# Antibody substitutions against an Aquificota eL8/eL30/eS12/Gadd45 domain protein

The target is a ribosomal protein eL8/eL30/eS12/Gadd45 domain-containing protein from Aquificota.

Target sequence: MGCLENKKLRKLGVSKENVKENLKKQIVNFLQLGWRSRQIKIGFDDSIKEIRKGKKGFLIVAEDIAERTKRNILREHKGEYFQIFKKAEIGHFLGRGEVGIIFVPETKFGLKLKNLLKQYLQLDTRR

Starting antibody Fv, numbered sequentially along each chain: VH: QVQLVQSGAEVKKPGASVKVSCKASGYFFIQFPIHWVRQAPGQGLEWMGYIWALFNVAKYNEKFRGKATMTSDTSASTAYMELSSLRSDDTAVYYCARTSDKSLSFLYWGQGTTVTVSS VL: DIVMTQSPSTLSASVGDRVTITCKASQDIGDDLAWYQQKPGKAPKLLISDATSLESGVPSRFSGSGSGTEFTLTISSLQPDDFATYFCQQVDELPFTFGQGTKLEIK

This is the structural model for those sequences.
Amino acid sequence: MGCLENKKLRKLGVSKENVKENLKKQIVNFLQLGWRSRQIKIGFDDSIKEIRKGKKGFLIVAEDIAERTKRNILREHKGEYFQIFKKAEIGHFLGRGEVGIIFVPETKFGLKLKNLLKQYLQLDTRR
Amino acid sequence: QVQLVQSGAEVKKPGASVKVSCKASGYFFIQFPIHWVRQAPGQGLEWMGYIWALFNVAKYNEKFRGKATMTSDTSASTAYMELSSLRSDDTAVYYCARTSDKSLSFLYWGQGTTVTVSS
Amino acid sequence: DIVMTQSPSTLSASVGDRVTITCKASQDIGDDLAWYQQKPGKAPKLLISDATSLESGVPSRFSGSGSGTEFTLTISSLQPDDFATYFCQQVDELPFTFGQGTKLEIK
């Protein structure tokens, strides 16, 4: 919650829409960094390998992922997952073709990214 | 946990400038503004403004507009405040502070940086 | 700017006393008020947020009350460690102004 609650944003003299845009930008920056530095895994196969090794973490699942693919990964992953981007958007951010699934290990990097995702999604659902 | 560590004391002549740093650790730097607070000798506390790295935006108490410039370096998790055209009445302790997670009250404070301006 | 006015400016008291410090805001600030304790040479310490919420690790002899324009900090049984300067601050609207302070002195 912190300073990103809508009421507190107004008291700090900033708009909700500006905060949402900057959070989304920071999430993209983190994903790009995580990919460059090998701190995230991309795609179903690489993600499920990490899950099956018992690595703690979370998923980013494309909003437009095929239902079968979502069902299959979520049979293996019982932890948190977030939906924020379409698969073409993820591909674009990472300089790749479409990306449906990202696995993020529970490192200091991953926890920072999770915090941004939670804050963005809270703001995105509020009107 | 959350810690704010400020740069050391400064002695300056009138007309000079000074840049105070505030290095943050124990949390994700961009998620919270860093506020700056002034306390002149024997006086109360004055809110000067904040820098919020998420937006790369500063907000100033109008009293300090043109006197103070607040910036940040996200890669170093450090906030800065530069005071320009120093006068003797800029002599004070300058604190950085961060809010709690739940309110806009200042839970975390730096140790303070004494700036002394004398001829 | 919202003017925060504390009273008294100086308060003399003995260990064991019940003391009360008042803070008045020049306009309605709801419950967006903080109380801080400051000892010489040290940074302020947050005691109370949101007018009444005691911060973790702050002794229960400290309490806050009020809303709107009038606020009170109470120390139910003064201890030697409580001799310090106390500040209120509003966090309702920029600039986030402080009261002028109340110096709590022994005797």
């Amino acid at each position: 919650m912190g300073c990103l609650e809508n009421k507190k944003l107004r008291k700090l003299g900033v708009s909700k829409e500006n905060v949402k845009e900057n959070l989304k930008k920071q999430i993209v920056n983190f994903l790009q960094l995580g990919w460059r530095s090998r701190q995230i895994k991309i795609g179903f196969d690489d993600s499920i390998k990490e899950i099956r090794k018992g690595k703690k973490g979370f998923l980013i699942v494309a909003e437009d992922i095929a239902e079968r693919t979502k069902r299959n990964i979520l049979r293996e992953h019982k932890g948190e997952y977030f939906q924020i981007f379409k698969k073409a958007e993820i591909g674009h951010f990472l300089g790749r073709g479409e990306v449906g699934i990202i696995f993020v290990p529970e490192t200091k990097f991953g926890l920072k990214l999770k915090n941004l995702l939670k804050q963005y999604l809270q703001l995105d659902t509020r009107r | 946990q959350v810690q704010l560590v400020q740069s050391g004391a400064e002695v300056k002549k009138p007309g000079a400038s000074v840049k105070v740093s505030c290095k943050a650790s124990g949390y994700f730097f961009i998620q919270f503004p860093i506020h700056w607070v002034r306390q002149a000798p024997g006086q109360g506390l004055e809110w000067m403004g904040y820098i919020w790295a998420l937006f790369n935006v500063a907000k100033y108490n109008e009293k300090f507009r043109g006197k103070a410039t607040m910036t940040s370096d996200t890669s170093a998790s450090t906030a800065y405040m530069e005071l320009s055209s120093l006068r003797s009445d800029d002599t004070a302790v300058y604190y950085c502070a961060r809010t709690s997670d739940k309110s806009l009250s200042f839970l975390y404070w730096g140790q303070g940086t004494t700036v002394t301006v004398s001829s | 700017d919202i003017v925060m006015t504390q009273s008294p400016s100086t308060l003399s008291a003995s260990v064991g006393d019940r003391v009360t410090i008042t803070c008045k805001a020049s306009q309605d600030i709801g419950d967006d008020l903080a109380w801080y304790q400051q000892k010489p040479g040290k940074a302020p310490k947050l005691l109370i947020s949101d007018a009444t919420s005691l911060e973790s690790g702050v002794p229960s002899r400290f309490s806050g009350s009020g809303s709107g324009t009038e606020f009170t900090l109470t120390i139910s049984s003064l201890q030697p460690d409580d001799f310090a300067t106390y500040f209120c601050q509003q966090v309702d609207e920029l600039p986030f102004t402080f009261g002028q302070g109340t110096k709590l002195e022994i005797k």

All structures and binding outcomes described here come from computation, not measurement.

## Heavy-chain CDR1 and its surroundings

The first candidate changes heavy-chain phenylalanine 28 to methionine, and predicted binding stays about the same. The ring lies against target Phe30, Lys112 and Leu116, whereas methionine only grazes target Lys112 and Asn115. Heavy-chain Ile30 also loses its contact with target Gln26, which suggests that this patch can give up some packing at little cost. The starting design remains the incumbent, the best design so far and the basis of the next candidate.

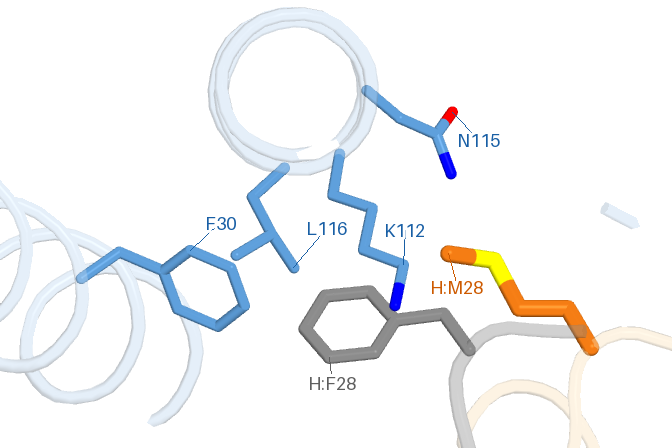
Heavy-chain phenylalanine 28 (gray) to methionine (orange), with target Phe30, Lys112, Asn115 and Leu116 in blue. Here and below, any dashes link polar atoms that lie close in one sampled model; only those that persist from model to model count as bonds in the text.

Changing heavy-chain proline 33 to valine together with heavy-chain threonine 99 to leucine is predicted to impair binding. In the incumbent, the proline rests on target Cys3, which the threonine, in CDR3, just reaches. The candidate cannot be placed reliably on the target, so its contacts are unknown. Losing proline's backbone restraint or adding bulk nearby might disturb the loops, but the two effects cannot be separated. Neither substitution is kept.

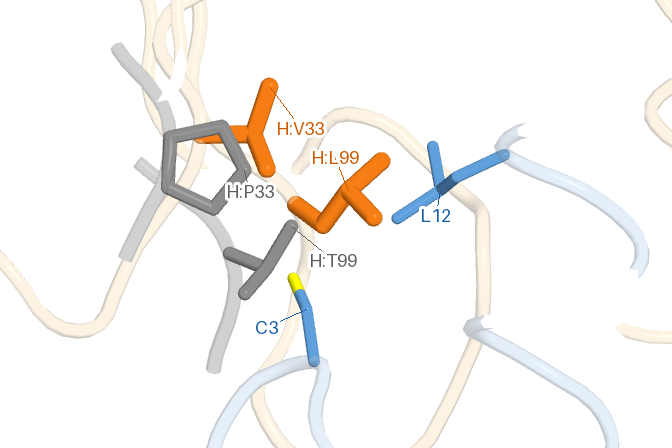
Heavy-chain proline 33 to valine and threonine 99 to leucine, with target Cys3 and Leu12.

## Around target Leu12

With heavy-chain tyrosine 50 to phenylalanine, in CDR2, predicted binding is essentially unchanged. Removing the hydroxyl removes a hydrogen bond to the backbone of target Leu12, while the ring still presses against that residue. Heavy-chain Gln31 also loses its hydrogen bond to target Asn115. These bonds may offer little net gain, since polar groups can bond to water instead. The incumbent stays.

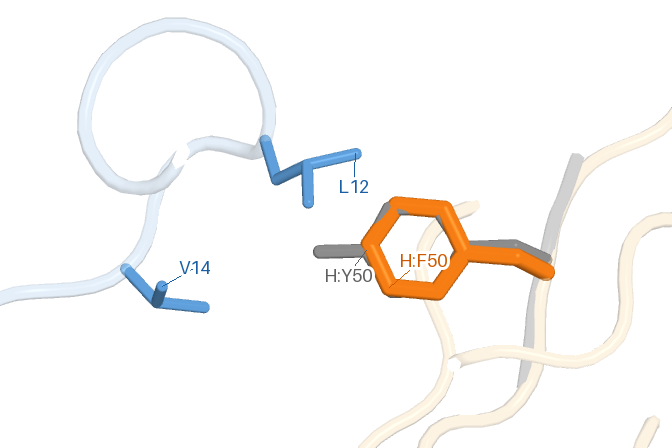
Heavy-chain tyrosine 50 to phenylalanine, beside target Leu12 and Val14.

The next candidate pairs heavy-chain lysine 59 to valine with light-chain phenylalanine 96 to glutamine and is predicted to bind about as well as the incumbent. The lysine lies against target Gly13 and hydrogen-bonds to its backbone; valine makes no lasting contact. Glutamine only skims target Leu12, where the ring had packed. Light-chain Asp32 gains packing against target Lys11, though whether that offsets the losses is unclear. The pair is set aside.

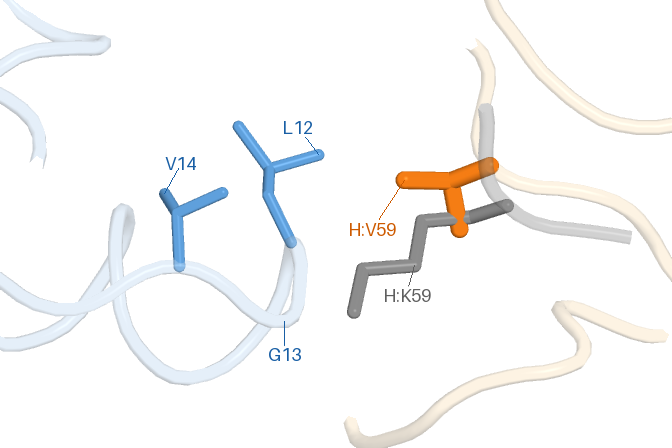
Heavy-chain lysine 59 to valine, with target Leu12, Gly13 and Val14.

Heavy-chain leucine 104 to valine, in CDR3, has little effect on predicted binding. The shorter side chain keeps target Lys8 and Lys11 but lets go of Leu12. Around it, heavy-chain Asp101 gains a backbone hydrogen bond to target Lys8, light-chain Asp32 a salt bridge to target Lys7, and light-chain Phe96 packing against target Lys11. Light-chain Asp92 loses its salt bridge to that same Lys11. The exchanges appear to balance, and leucine stays.

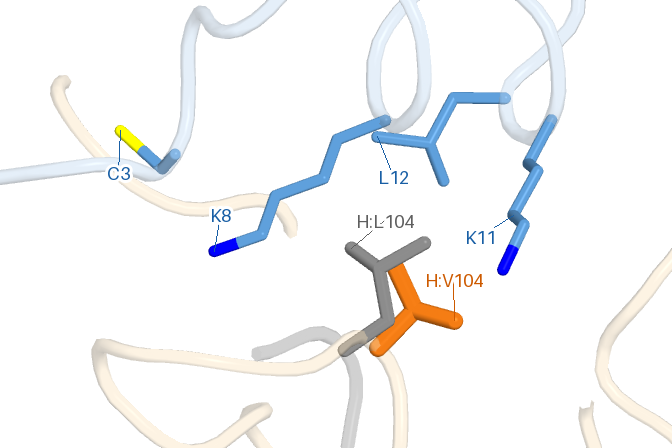
Heavy-chain leucine 104 to valine, among target Cys3, Lys8, Lys11 and Leu12.

Light-chain leucine 94 to glutamate, in CDR3, is predicted to impair binding severely. The leucine makes a hydrophobic contact with target Leu12, and with glutamate no dependable model of the complex emerges. A likely reason is the cost of stripping water from a carboxylate beside a nonpolar side chain, even with target lysines nearby. The substitution is dropped.

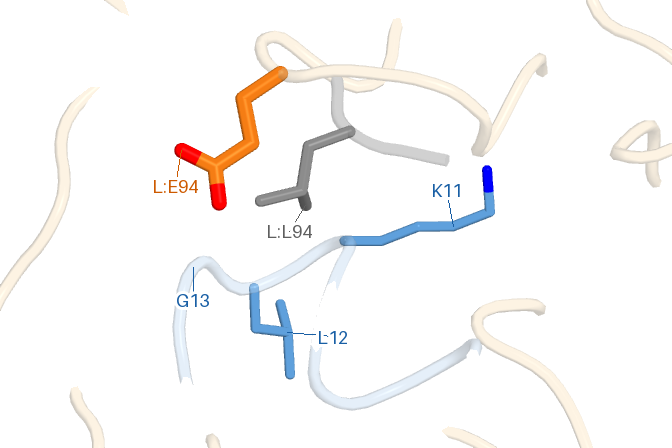
Light-chain leucine 94 to glutamate, with target Lys11, Leu12 and Gly13.

Changing heavy-chain threonine 99 to histidine leaves predicted binding much as it was. A marginal contact with target Cys3 gives way to an equally marginal one with target Leu12, against which heavy-chain Pro33 now packs. The position evidently has room for a larger residue. That casts some suspicion on the proline substitution in the earlier pair, although histidine is no direct test of leucine. Threonine is retained.

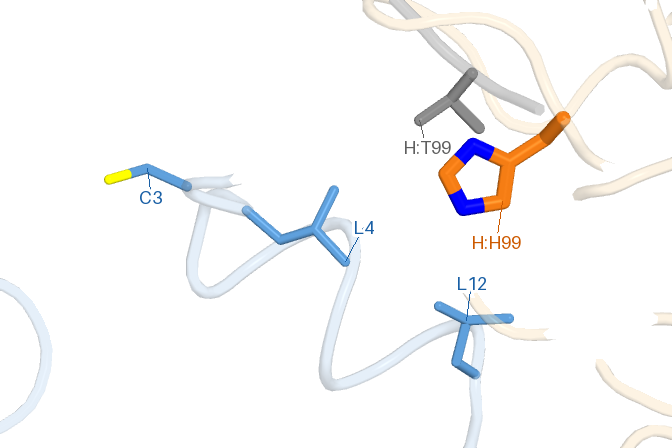
Heavy-chain threonine 99 to histidine, near target Cys3, Leu4 and Leu12.

## The rim near target Lys8 and Lys112

Heavy-chain serine 103 to tryptophan, in CDR3, is predicted neither to improve nor to impair binding. Both side chains merely brush target Lys8. A large ring usually needs a surface to bury itself against, and here it seems to find none. The incumbent stands.

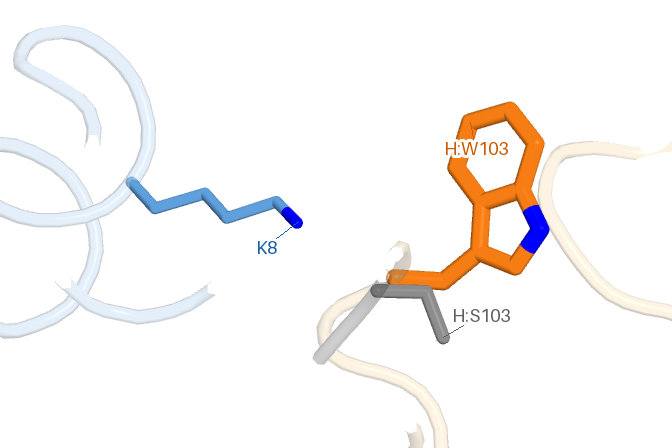
Heavy-chain serine 103 to tryptophan, beside target Lys8.

A candidate combining heavy-chain phenylalanine 28 to tyrosine with light-chain valine 91 to leucine comes out about level in predicted binding. Tyrosine keeps target Lys112 and trades target Phe30 and Leu116 for Asn115. Light-chain position 91 stays at the fringe of target Lys11, while light-chain Asp32 settles against that lysine. As with methionine, the exact packing of heavy-chain position 28 seems to matter little. Neither change is carried forward.

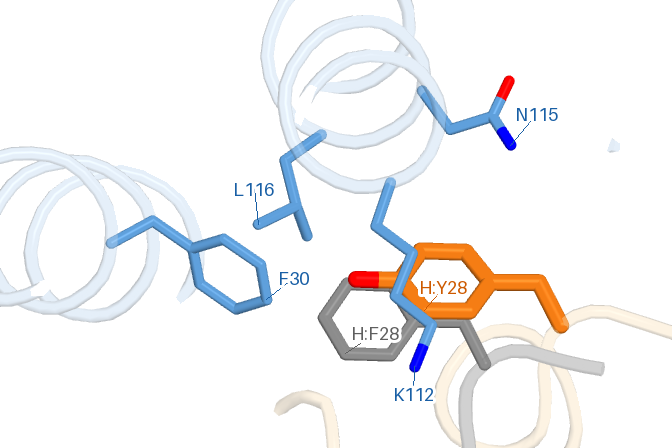
Heavy-chain phenylalanine 28 to tyrosine, with target Phe30, Lys112, Asn115 and Leu116.

For heavy-chain serine 103 to glutamine, the prediction is no appreciable change in binding. Glutamine makes only glancing contact with target Leu4 and Lys8, and heavy-chain Trp52 loses its packing against that Leu4. Small, aromatic and longer polar residues thus behave alike at position 103, as expected of a side chain facing mostly solvent. Serine stays.

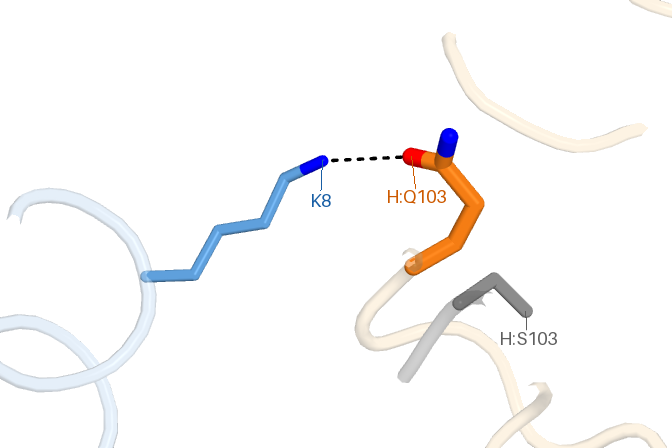
Heavy-chain serine 103 to glutamine, next to target Lys8.

## Heavy-chain CDR2 and CDR3

Heavy-chain phenylalanine 55 to isoleucine, in CDR2, is predicted to improve binding greatly. The ring contacts target Val14, Asn18, Val19 and Asn22, where a loop meets a helix, and isoleucine keeps all but Asn18. The backbone of heavy-chain Leu54 gains a hydrogen bond to target Gln26, and light-chain Asp32 packs against target Lys11, while heavy-chain Gln31 loses its bond to target Asn115. The smaller side chain plausibly lets CDR2 seat better against the helix. This candidate becomes the incumbent.

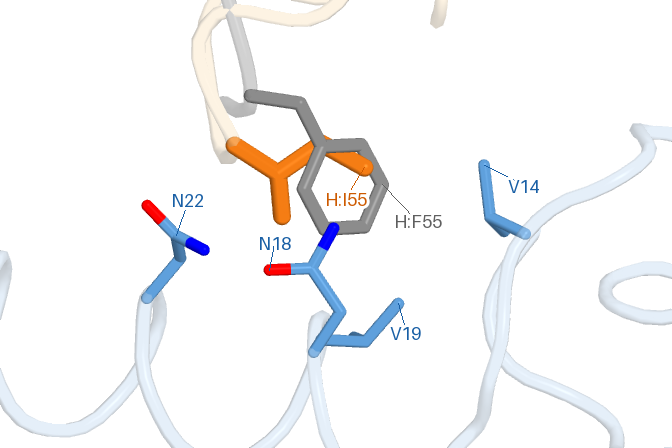
Heavy-chain phenylalanine 55 to isoleucine, with target Val14, Asn18, Val19 and Asn22.

Heavy-chain lysine 102 to serine, in CDR3, makes little difference to predicted binding. This position hydrogen-bonds to target Lys8 through its backbone, which serine supplies equally well, so the side chain appears dispensable. Light-chain Asp32 loses its packing against target Lys11 without evident cost. The lysine is kept.

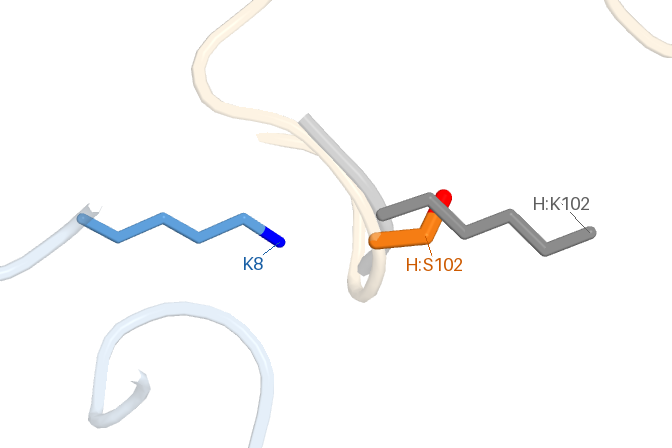
Heavy-chain lysine 102 to serine, beside target Lys8.

Changing heavy-chain isoleucine 55 to aspartate gives predicted binding close to the incumbent's. Aspartate gives up target Val14 and Val19 and scarcely reaches Asn22. Heavy-chain Ile30 and Leu54 gain packing against target Leu116 and Asn22, respectively, while heavy-chain Phe32 and Trp52 lose target Cys3. Since a small charged residue does about as well, isoleucine's advantage may owe more to removing the bulky ring than to its own hydrophobic contacts. Isoleucine remains.

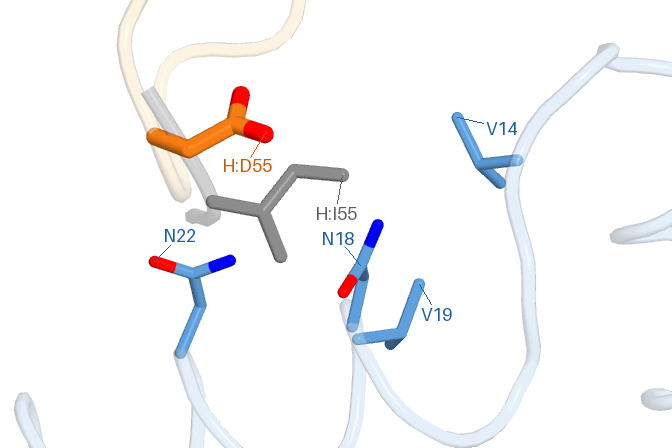
Heavy-chain isoleucine 55 to aspartate, near target Val14, Asn18, Val19 and Asn22.

Together, heavy-chain tyrosine 50 to histidine and isoleucine 55 to proline are predicted to impair binding sharply. In the incumbent, the tyrosine engages target Leu12 and the isoleucine covers target Val14, Val19 and Asn22; the candidate's placement is too uncertain to read. Histidine is a smaller, more polar partner for a leucine, and proline could distort CDR2. Either or both may be responsible, and both are discarded.

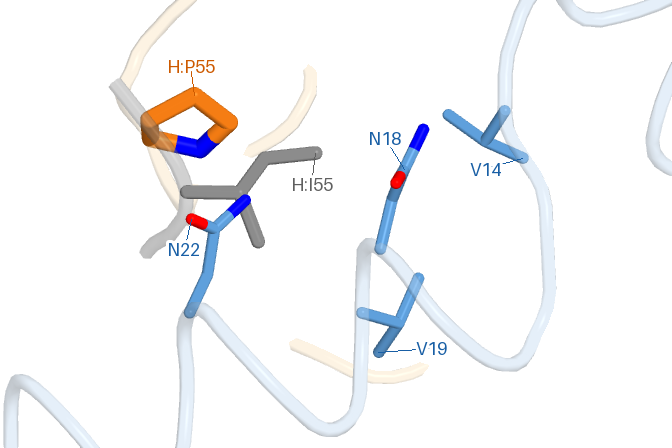
Heavy-chain isoleucine 55 to proline, with target Val14, Asn18, Val19 and Asn22.

## Facing target Asn115 and Lys11

Heavy-chain glutamine 31 to threonine, combined with heavy-chain leucine 104 to isoleucine, is predicted to improve binding. Threonine exchanges a hydrogen bond to target Gln119 for faint contacts with target Gly2, Cys3, Asn115 and Gln119. Isoleucine holds target Lys8 and Lys11 but not Leu12. Heavy-chain Phe28 gains target Asn115, heavy-chain Trp52 loses target Cys3, and target Lys11 loses its packing with light-chain Asp32 and its salt bridge to light-chain Asp92. These contacts do not readily explain the gain, and neither substitution can be credited alone. Both enter the new incumbent.

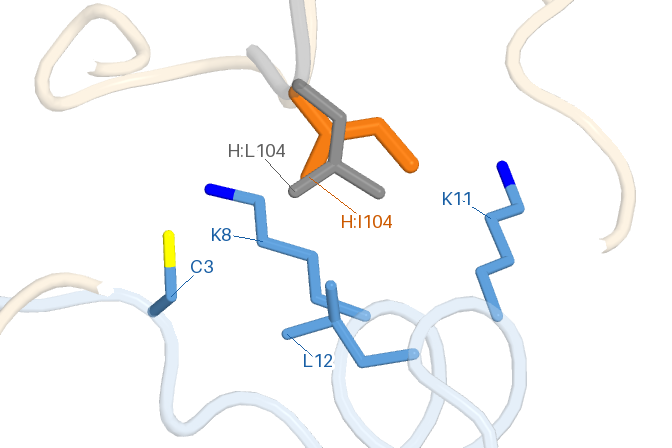
Heavy-chain leucine 104 to isoleucine, among target Cys3, Lys8, Lys11 and Leu12.

With heavy-chain threonine 31 to leucine, in CDR1, binding is predicted to improve. Leucine packs against the helical target residue Asn115, which threonine only brushes. Heavy-chain Trp52 gains target Val14 and heavy-chain Leu54 gains target Asn22, while heavy-chain Phe28, Phe32 and Pro33 lose target Asn115, Gly2 and Cys3, respectively. The longer nonpolar side chain probably fills the space beside the helix better, as even a polar residue offers surface for packing. This candidate becomes the incumbent.

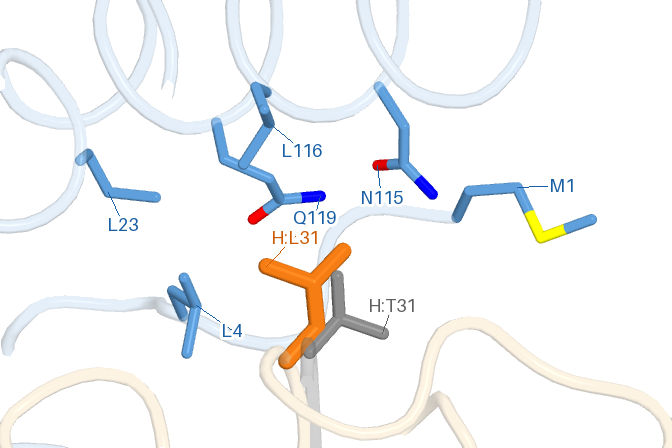
Heavy-chain threonine 31 to leucine, with target Met1, Leu4, Leu23, Asn115, Leu116 and Gln119.

## The whole interface

The best design overall carries three heavy-chain substitutions: glutamine 31 to leucine, phenylalanine 55 to isoleucine and leucine 104 to isoleucine. It is predicted to bind far better than the starting design, and its interface is modelled with confidence.

Final sequence: VH: QVQLVQSGAEVKKPGASVKVSCKASGYFFILFPIHWVRQAPGQGLEWMGYIWALINVAKYNEKFRGKATMTSDTSASTAYMELSSLRSDDTAVYYCARTSDKSISFLYWGQGTTVTVSS VL: DIVMTQSPSTLSASVGDRVTITCKASQDIGDDLAWYQQKPGKAPKLLISDATSLESGVPSRFSGSGSGTEFTLTISSLQPDDFATYFCQQVDELPFTFGQGTKLEIK

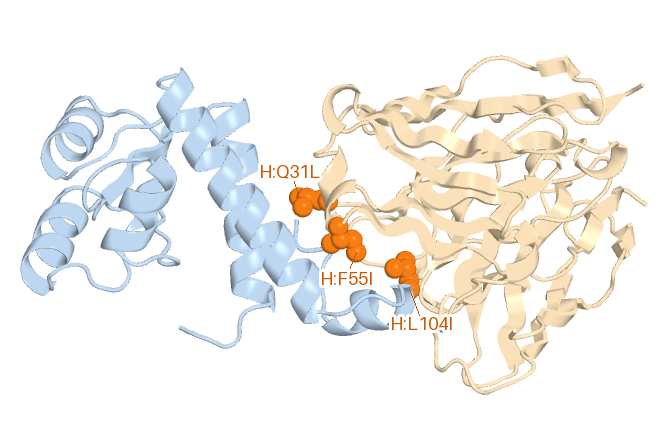
The final complex, with the target pale blue, the antibody pale orange and the side chains that differ from the start as orange spheres.

The predictions favor a hydrophobic surround for target Leu12, supplied by heavy-chain Pro33, Tyr50 and Trp52 and light-chain Leu94 and Phe96. Beside it, heavy-chain Ile104 lies along target Lys8 and Lys11, a role that leucine and valine also fill. Polar contacts complete this region: the backbones of heavy-chain Asp101 and Lys102 bond to target Lys8, and light-chain Asp32 forms a salt bridge with target Lys11.

The clearest preferences are for leucine at heavy-chain position 31, against target Asn115, and for a side chain smaller than phenylalanine at heavy-chain position 55, where isoleucine and aspartate fare similarly. Heavy-chain positions 28, 102 and 103 tolerate the substitutions tried but gain nothing from them.

The predictions argue against a negative charge at light-chain position 94 and against the phenylalanine ring at heavy-chain position 55. They also disfavor two heavy-chain combinations, Val33 with Leu99 and His50 with Pro55. Each removes or introduces a proline, which suggests caution with changes to loop shape, although neither pair isolates that cause.